# Nanobody substitutions against a HIT family protein

Target, the HIT family protein of Ligilactobacillus acidipiscis: MCLFCQIIAHQIPSYKIWEGETTLIILDNAQDMNYHMLIMPKKHVTNIMACDQETLSHLIKVIQMISNHCIDHGFTGVNILNANGKAAGQLIQHLHFHLLARKNGWY

Starting nanobody binder, numbered sequentially along the chain: QVQLVESGGGLVQAEGSLRLSCLVSGDDSSFDNMGWYRQAPGKQREFVARIITLFFKDYADSVRGRFTISKDNSKKTLYLQMGSLQPEDTAVYYCRLGLVPDYWGQGTQVTVSS

Here is the predicted structure of the unmutated complex.
Amino acid sequence: MCLFCQIIAHQIPSYKIWEGETTLIILDNAQDMNYHMLIMPKKHVTNIMACDQETLSHLIKVIQMISNHCIDHGFTGVNILNANGKAAGQLIQHLHFHLLARKNGWY
Amino acid sequence: QVQLVESGGGLVQAEGSLRLSCLVSGDDSSFDNMGWYRQAPGKQREFVARIITLFFKDYADSVRGRFTISKDNSKKTLYLQMGSLQPEDTAVYYCRLGLVPDYWGQGTQVTVSS
């Protein structure tokens, strides 16, 4: 059972900031100025190539929702990062997106 | 269990350079988000740099252009190349492997004299 599956099953604690029927968002607890979130499907899907279109479409809608929420609450931009396969730097084999909410600091 | 061991700190004159290392041992299942943080005396711990998915690098404004984060997966080692060091960079530097579980190293002292 992968790390994210254990989090979804409540076997490992996490800072869950939003949970829908099929999607989970957790927050990095380091609490720096640029918040770091992970958005993932609850079912185990290895990567974007293995994900059905309905699940992927829902994930993108959730990513847009949380991005808009960040902008509405004082953030000025977001980075969205996704790696698929070990060669691209995916180390946890459960589809997930990194979202970095930024207030300042790029320029 | 994961252990993080920092090394490479020390005393250096202003405008000097240091390279910090962080060796990761044990289970590396949360290895795709690593970073460096620092804490000066009497101050809160602050973000310095992070590397996500091996390629995305992010820096605090105060160090951008002077510090470079990098990672060697074959050696399981995270690096911080620090250049143009100033007295304000004096702090204990901590290696971190997050998000879940969240692991921190013991820290390594960097002291920059004028």

All structures and outcomes here are computed predictions, and none has been measured in the laboratory.

Variant 1. D58Y/L99G is predicted to make binding much weaker than in the starting design, which remains the template (the best design so far). Binder Asp58 in CDR2 forms a salt bridge with target Arg102, and Leu99 in CDR3 rests against target Asp28 and Leu38. The variant has no reliable pose, and losing either the charge or the leucine side chain could be responsible.

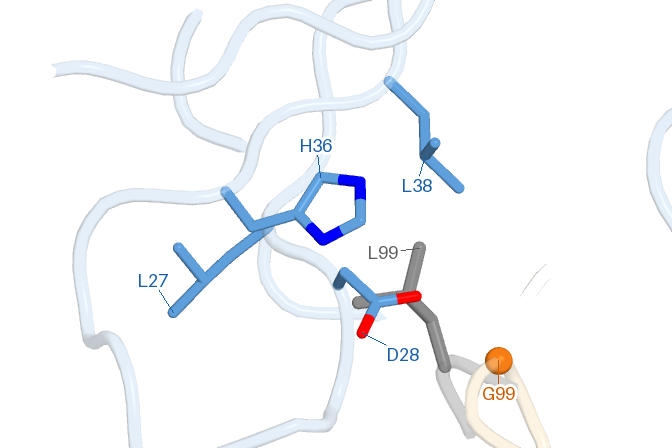
L99G near target Leu27, Asp28, His36 and Leu38, with the old side chain gray, the new one orange and target residues blue. The close-ups each come from a single predicted structure, whose polar contacts are dashed; some don't hold up in repeat predictions, and the text doesn't count them.

Variant 2. The D58V/L99Y change decreases the binder's predicted affinity. Tyr99 packs against target Phe4, Leu38 and Ile92, and binder Asn33 and Arg50 gain polar contacts. However, Val58 only grazes target Arg102, and binder Pro101 leaves target Leu3. The new contacts may not make up for the missing salt bridge.

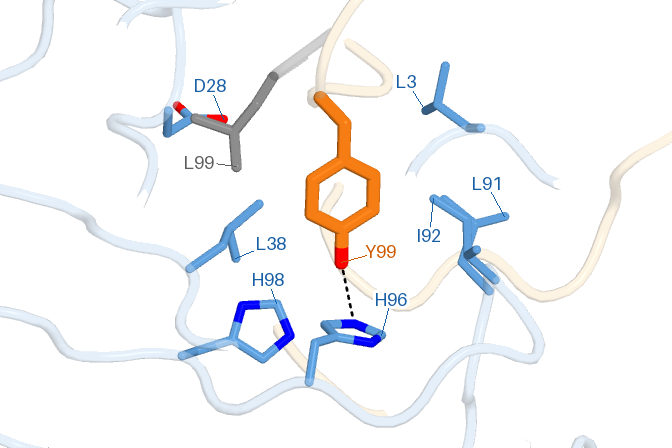
L99Y with target Leu3, Asp28, Leu38, Leu91 and Ile92.

Variant 3. N33Y/F56Q performs far worse than the template in the prediction. Binder Asn33 in CDR1 only brushes target Asp28 and His36, whereas Phe56 in CDR2 covers target Asn79, Leu81 and Leu100. No dependable pose emerges. Polar glutamine is probably a poor partner for the two leucines, although the bulky tyrosine may also contribute.

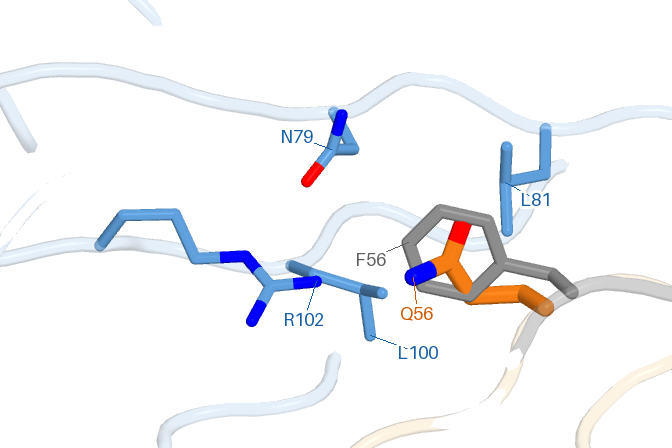
F56Q with target Asn79, Leu81, Leu100 and Arg102.

Variant 4. I52V/D102P is expected to make binding weaker. Binder Ile52 in CDR2 sits on target His36, Leu81, His98 and Leu100, all in strands, and the shorter valine keeps only Leu81 and His98. In CDR3, Pro102 loses the aspartate's faint contact with target Asn29. Reduced packing or a constrained loop could each account for the decline.

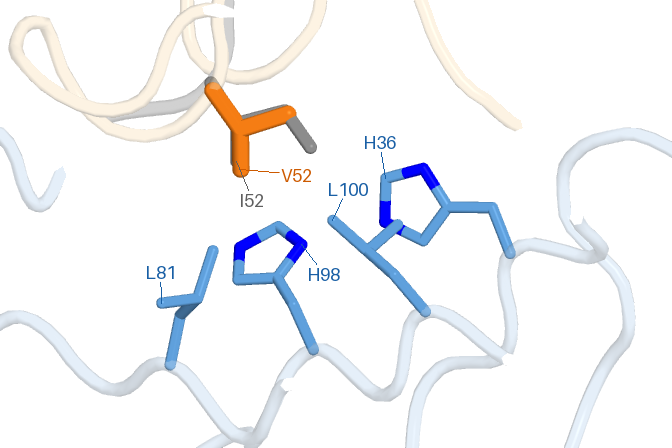
I52V with target His36, Leu81, His98 and Leu100.

Variant 5. The L54F/R96A change sharply decreases computed affinity. In the template, binder Leu54 in CDR2 lies against target Gly89, while Arg96 in CDR3 pairs with target Asp28 and packs against Ala30. The variant cannot be placed with confidence. Removal of the salt bridge is a plausible cause, but it is not tested alone.

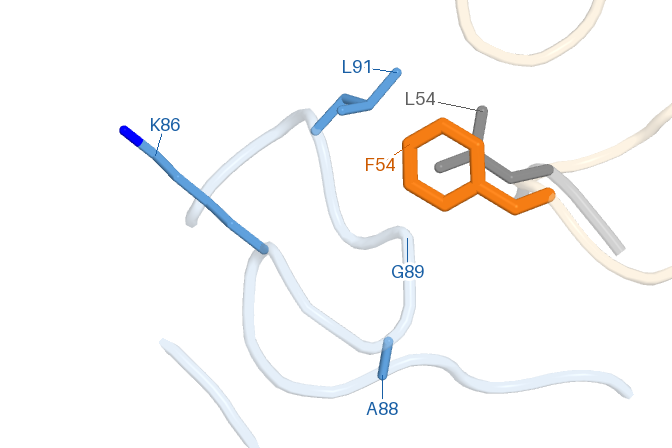
L54F, with the variant laid onto the earlier design's pose, near target Lys86, Ala88, Gly89 and Leu91.

Variant 6. D58S/D102K is predicted to perform far worse than the template, and its pose is uncertain. Binder Ser58 cannot reproduce the salt bridge to target Arg102, and Lys102 reverses a charge that sat at the edge of the interface, by target Asn29. The result is consistent with a need for an acid at binder position 58.

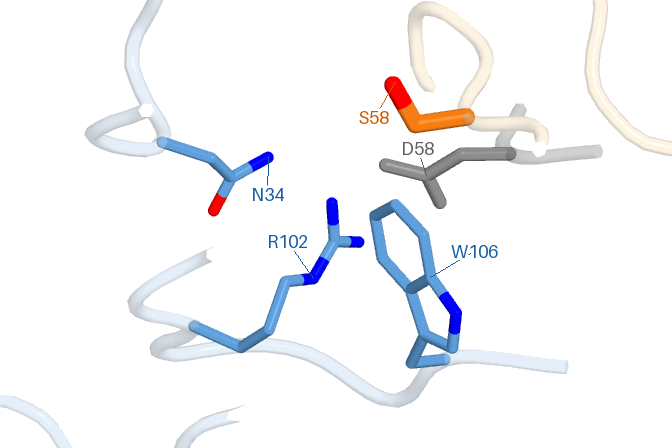
D58S with target Asn34, Arg102 and Trp106.

Variant 7. F31W/L54W makes predicted binding essentially no different, so the template is kept. In CDR1, binder Trp31 meets target Leu91 more lightly than phenylalanine did, while Trp54 keeps target Gly89 and adds Leu91. Binder Arg50 also gains a hydrogen bond to target His36. This target loop appears to accommodate large rings without a net benefit.

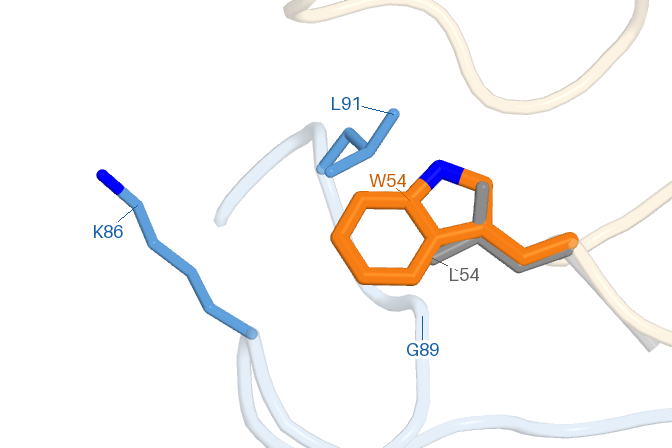
L54W with target Lys86, Gly89 and Leu91.

Variant 8. The N33S/I52F change decreases modelled affinity. Binder Phe52 contacts the same four target residues as isoleucine, and Ser33 retains only a marginal contact with target His36. Binder Asp32 and Val100 even gain packing, on target His98 and Leu3 respectively. The contacts do not explain the loss, though a rigid ring may fit the strand surface less well.

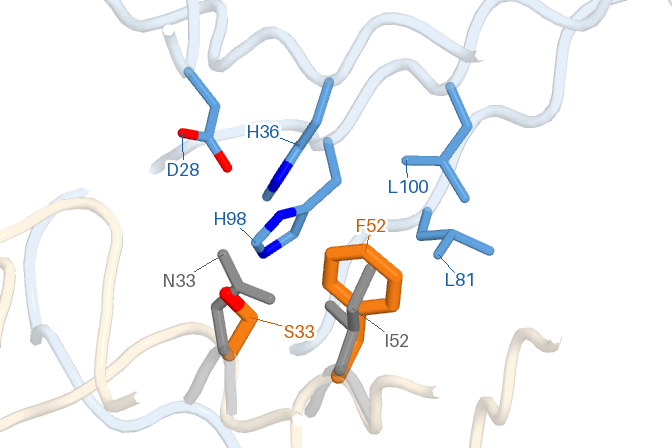
I52F/N33S with target Asp28, His36, Leu81, His98 and Leu100.

Variant 9. F31N/I52V performs on par with the template in the prediction and is not adopted. Binder Asn31 gives up most of the contact with target Leu91, and Val52 loses target Leu100 but this time keeps His36. Binder Arg50 and Asp61 gain hydrogen bonds to target His36 and Asn104, respectively. Valine can thus be tolerated, suggesting that D102P contributes to the decline in variant 4.

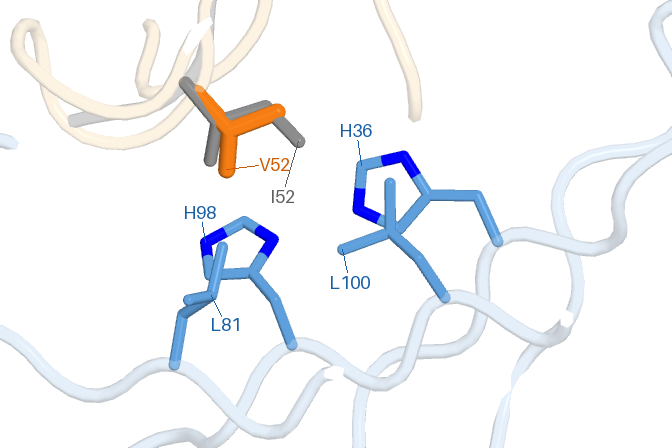
I52V beside target His36, Leu81, His98 and Leu100.

Variant 10. D32N/D58N is predicted to make binding much weaker. Binder Asp32 in CDR1 packs against target Leu91 and hydrogen-bonds to His96, while Asp58 pairs with target Arg102. The amides keep roughly the same shapes, yet no reliable pose remains, which suggests that at least one of the two negative charges matters.

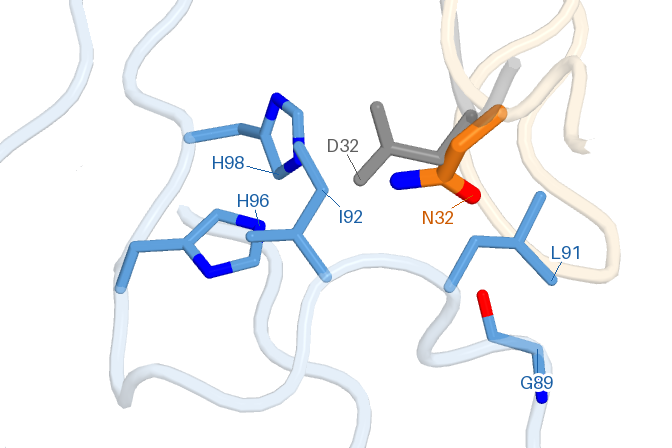
D32N, with the variant laid onto the earlier design's pose, near target Gly89, Leu91, Ile92, His96 and His98.

Variant 11. The D32F/I52M change decreases expected affinity. Binder Phe32 cannot hydrogen-bond to target His96 and instead settles on Leu81, Ala83, Gly89 and His98, while Met52 loses target His36. The pose shifts, separating binder Thr53 and Leu54 from target Ala83 and Gly89. Added hydrophobic contact seems a poor replacement for the polar anchor.

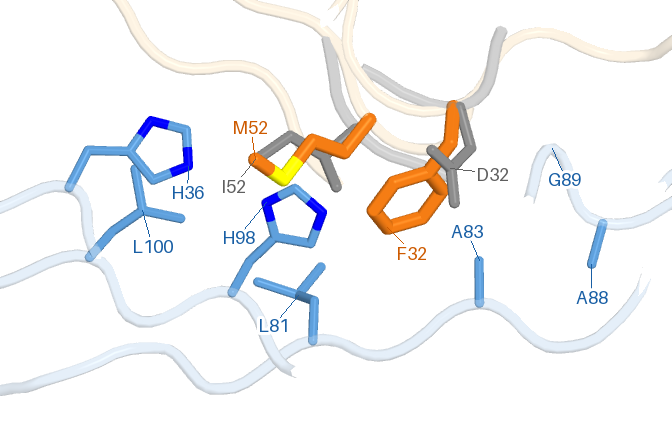
D32F/I52M, with the old binder laid onto the new pose, near target His36, Leu81, Ala83, Gly89, His98 and Leu100.

Variant 12. D32E/T53N is predicted to perform far better than the template and replaces it. One methylene longer than aspartate, binder Glu32 keeps the hydrogen bond to target His96 and adds bonds to His98 and the backbone of Leu91 and Ile92. In CDR2, Asn53 retains threonine's packing on target Ala83 and also hydrogen-bonds to the Gly89 backbone. This network probably outweighs the packing lost by binder Phe31 and Leu54, although the two substitutions cannot be credited separately.

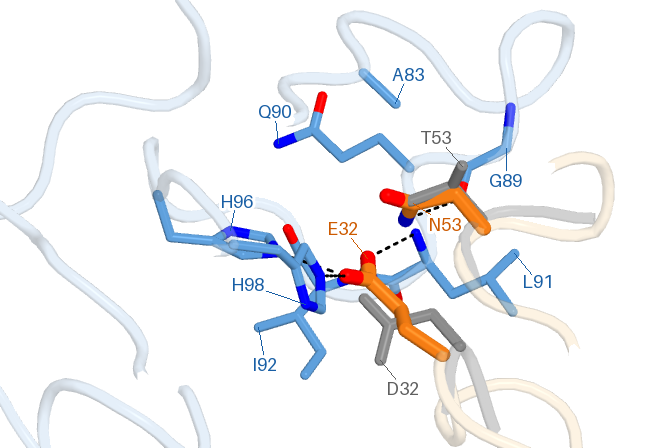
D32E/T53N with target Ala83, Gly89, Leu91, Ile92, His96 and His98.

Variant 13. F31M/N33F makes computed binding weaker than in the new template. Binder Met31, like the phenylalanine it replaces, only skims target Leu91. Phe33 extends asparagine's packing on target His36 to Asp28, but neighboring binder Glu32 loses its packing on target Leu91 and its bond to the Ile92 backbone. The ring may disturb the network next to it.

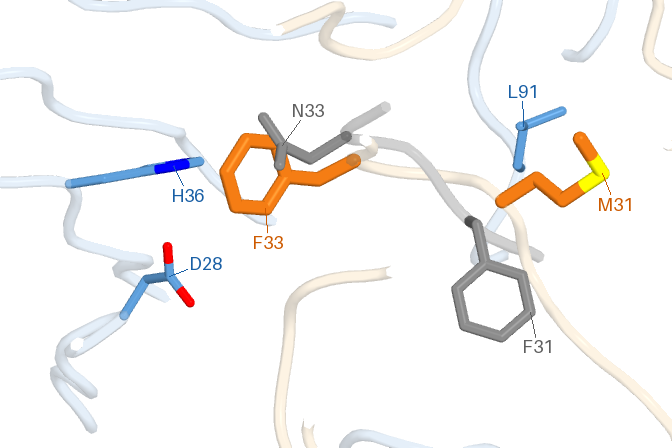
N33F/F31M with target Asp28, His36 and Leu91.

Variant 14. The S30R/F55W change increases predicted affinity, and this variant becomes the template. Before and after substitution, binder position 30 in CDR1 only brushes target Leu91 and Ile92, and position 55 in CDR2 only brushes target Ala88. Binder Arg50 loses a hydrogen bond to target His36. These contacts do not account for the gain.

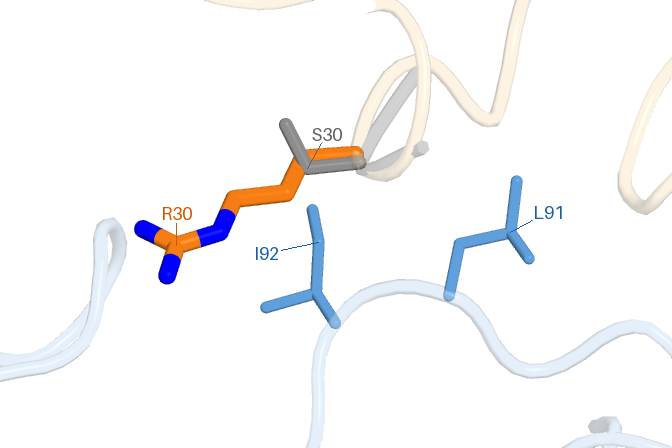
S30R with target Leu91 and Ile92.

Variant 15. S29R/G98D performs far worse than the template in the prediction. In CDR1, Arg29 trades serine's slight contact with target Leu91 for equally slight ones with the target's N-terminal residues and Ile92. In CDR3, Asp98 places a negative charge beside target Asp28, where glycine had none, and binder Asn33 loses its hydrogen bond to target His36. Charge repulsion is a likely contributor.

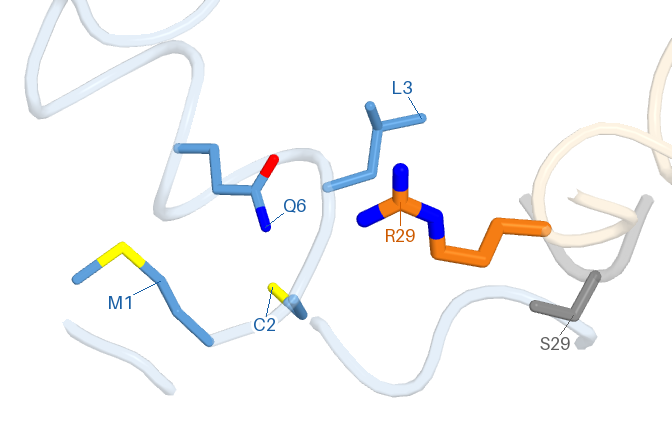
S29R, with the old binder laid onto the new pose, near target Met1, Cys2, Leu3 and Gln6.

Variant 16. N33S/D102S is expected to make binding about the same, and the template stands. Binder Ser33 gives up asparagine's hydrogen bond and packing with target His36, and Ser102 loses the aspartate's contact with target Asn29. Binder Trp104 gains packing on target Ala30. Neither original side chain appears essential, which also points to I52F as the likelier liability in variant 8.

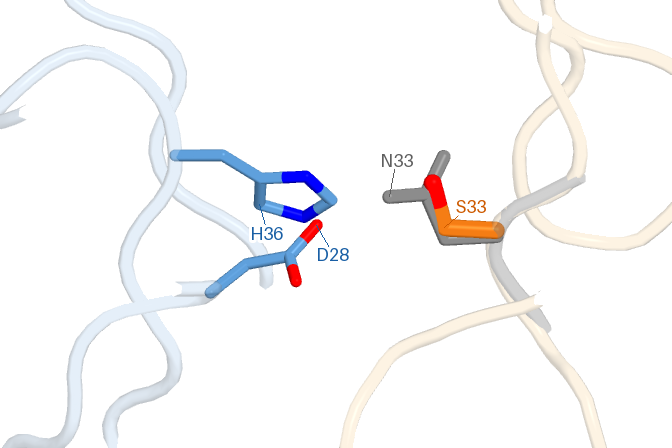
N33S with target Asp28 and His36.

Variant 17. The S29G/I52A change greatly decreases modelled affinity. Binder Gly29 stays peripheral, near target Ile92 rather than Leu91, but Ala52 keeps only target His98 out of isoleucine's four partners. The pose shifts, and binder Asn33 and Asn53 lose target His36 and Ala83, respectively. Alanine is probably too small for this patch, though a more flexible CDR1 may also matter.

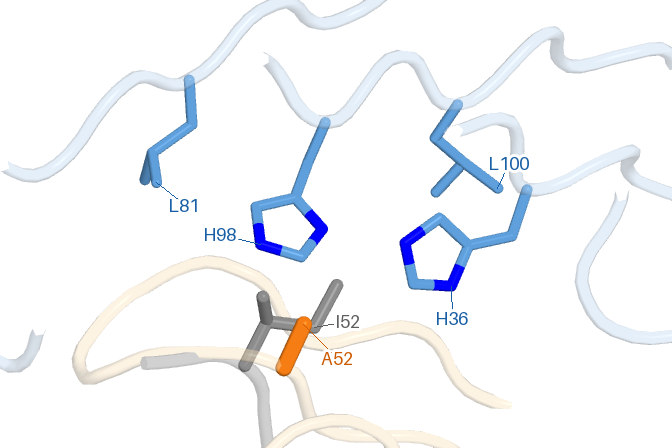
I52A with target His36, Leu81, His98 and Leu100.

Variant 18. S29L/R30M is predicted to perform far worse than the template. Binder Leu29 makes no consistent target contact, while Met30 packs on target Leu91, which arginine only grazed. Elsewhere, binder Asn33 loses its bond to target His36, and binder Arg50 approaches the like-charged target Arg102. The local contacts do not explain so large a drop, so the effect may be indirect.

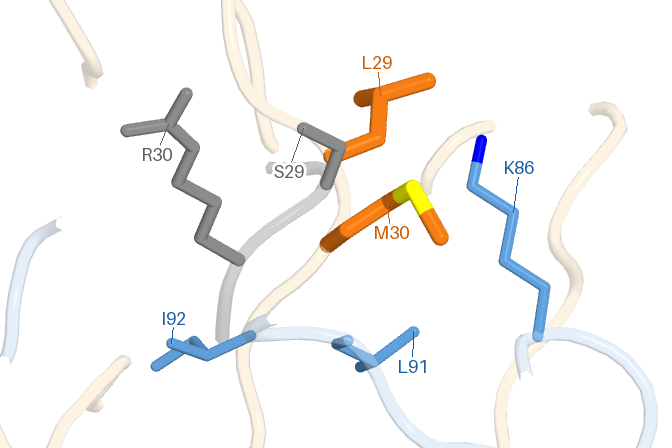
R30M/S29L with target Lys86, Leu91 and Ile92.

The best design is variant 14, which carries S30R/D32E/T53N/F55W. It has a confidently modelled interface and is predicted to bind far better than the starting design.

Final sequence: QVQLVESGGGLVQAEGSLRLSCLVSGDDSRFENMGWYRQAPGKQREFVARIINLWFKDYADSVRGRFTISKDNSKKTLYLQMGSLQPEDTAVYYCRLGLVPDYWGQGTQVTVSS

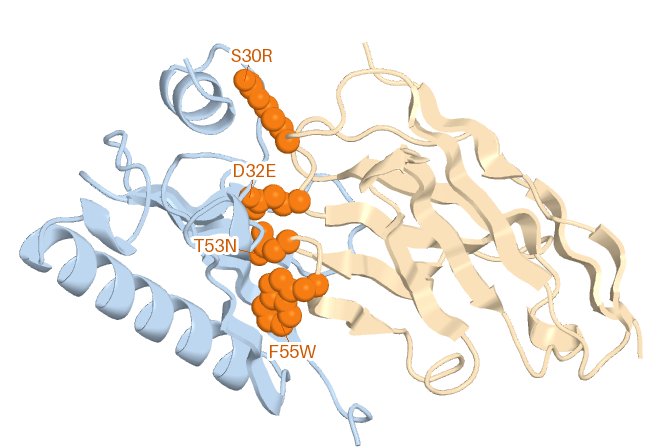
The final complex, with the target pale blue, the binder pale orange and side chains that differ from the start as orange spheres.

Since every variant pairs two substitutions, preferences at single positions are inferred. The predictions favor a glutamate at binder position 32, long enough to reach target His96, His98 and the Leu91 and Ile92 backbone, together with Asn53 bonding to the target Gly89 backbone. They favor hydrophobic cover of target Leu81 and Leu100, supplied by a branched aliphatic residue at position 52, preferably isoleucine, and by Phe56. They also favor keeping two salt bridges, binder Asp58 to target Arg102 and binder Arg96 to target Asp28, along with Leu99 against target Leu38. Binder Arg30 and Trp55 help as a pair for unclear reasons, while positions 31, 33, 54 and 102 tolerate some changes.

The predictions argue against neutralizing binder positions 32, 58 or 96, placing an acid beside target Asp28, putting a ring at 33 or a polar residue at 56, and using alanine, methionine or phenylalanine at 52. Binder Ser29 is also best retained, since every variant that replaces it fares far worse in the predictions despite its minimal contact with the target.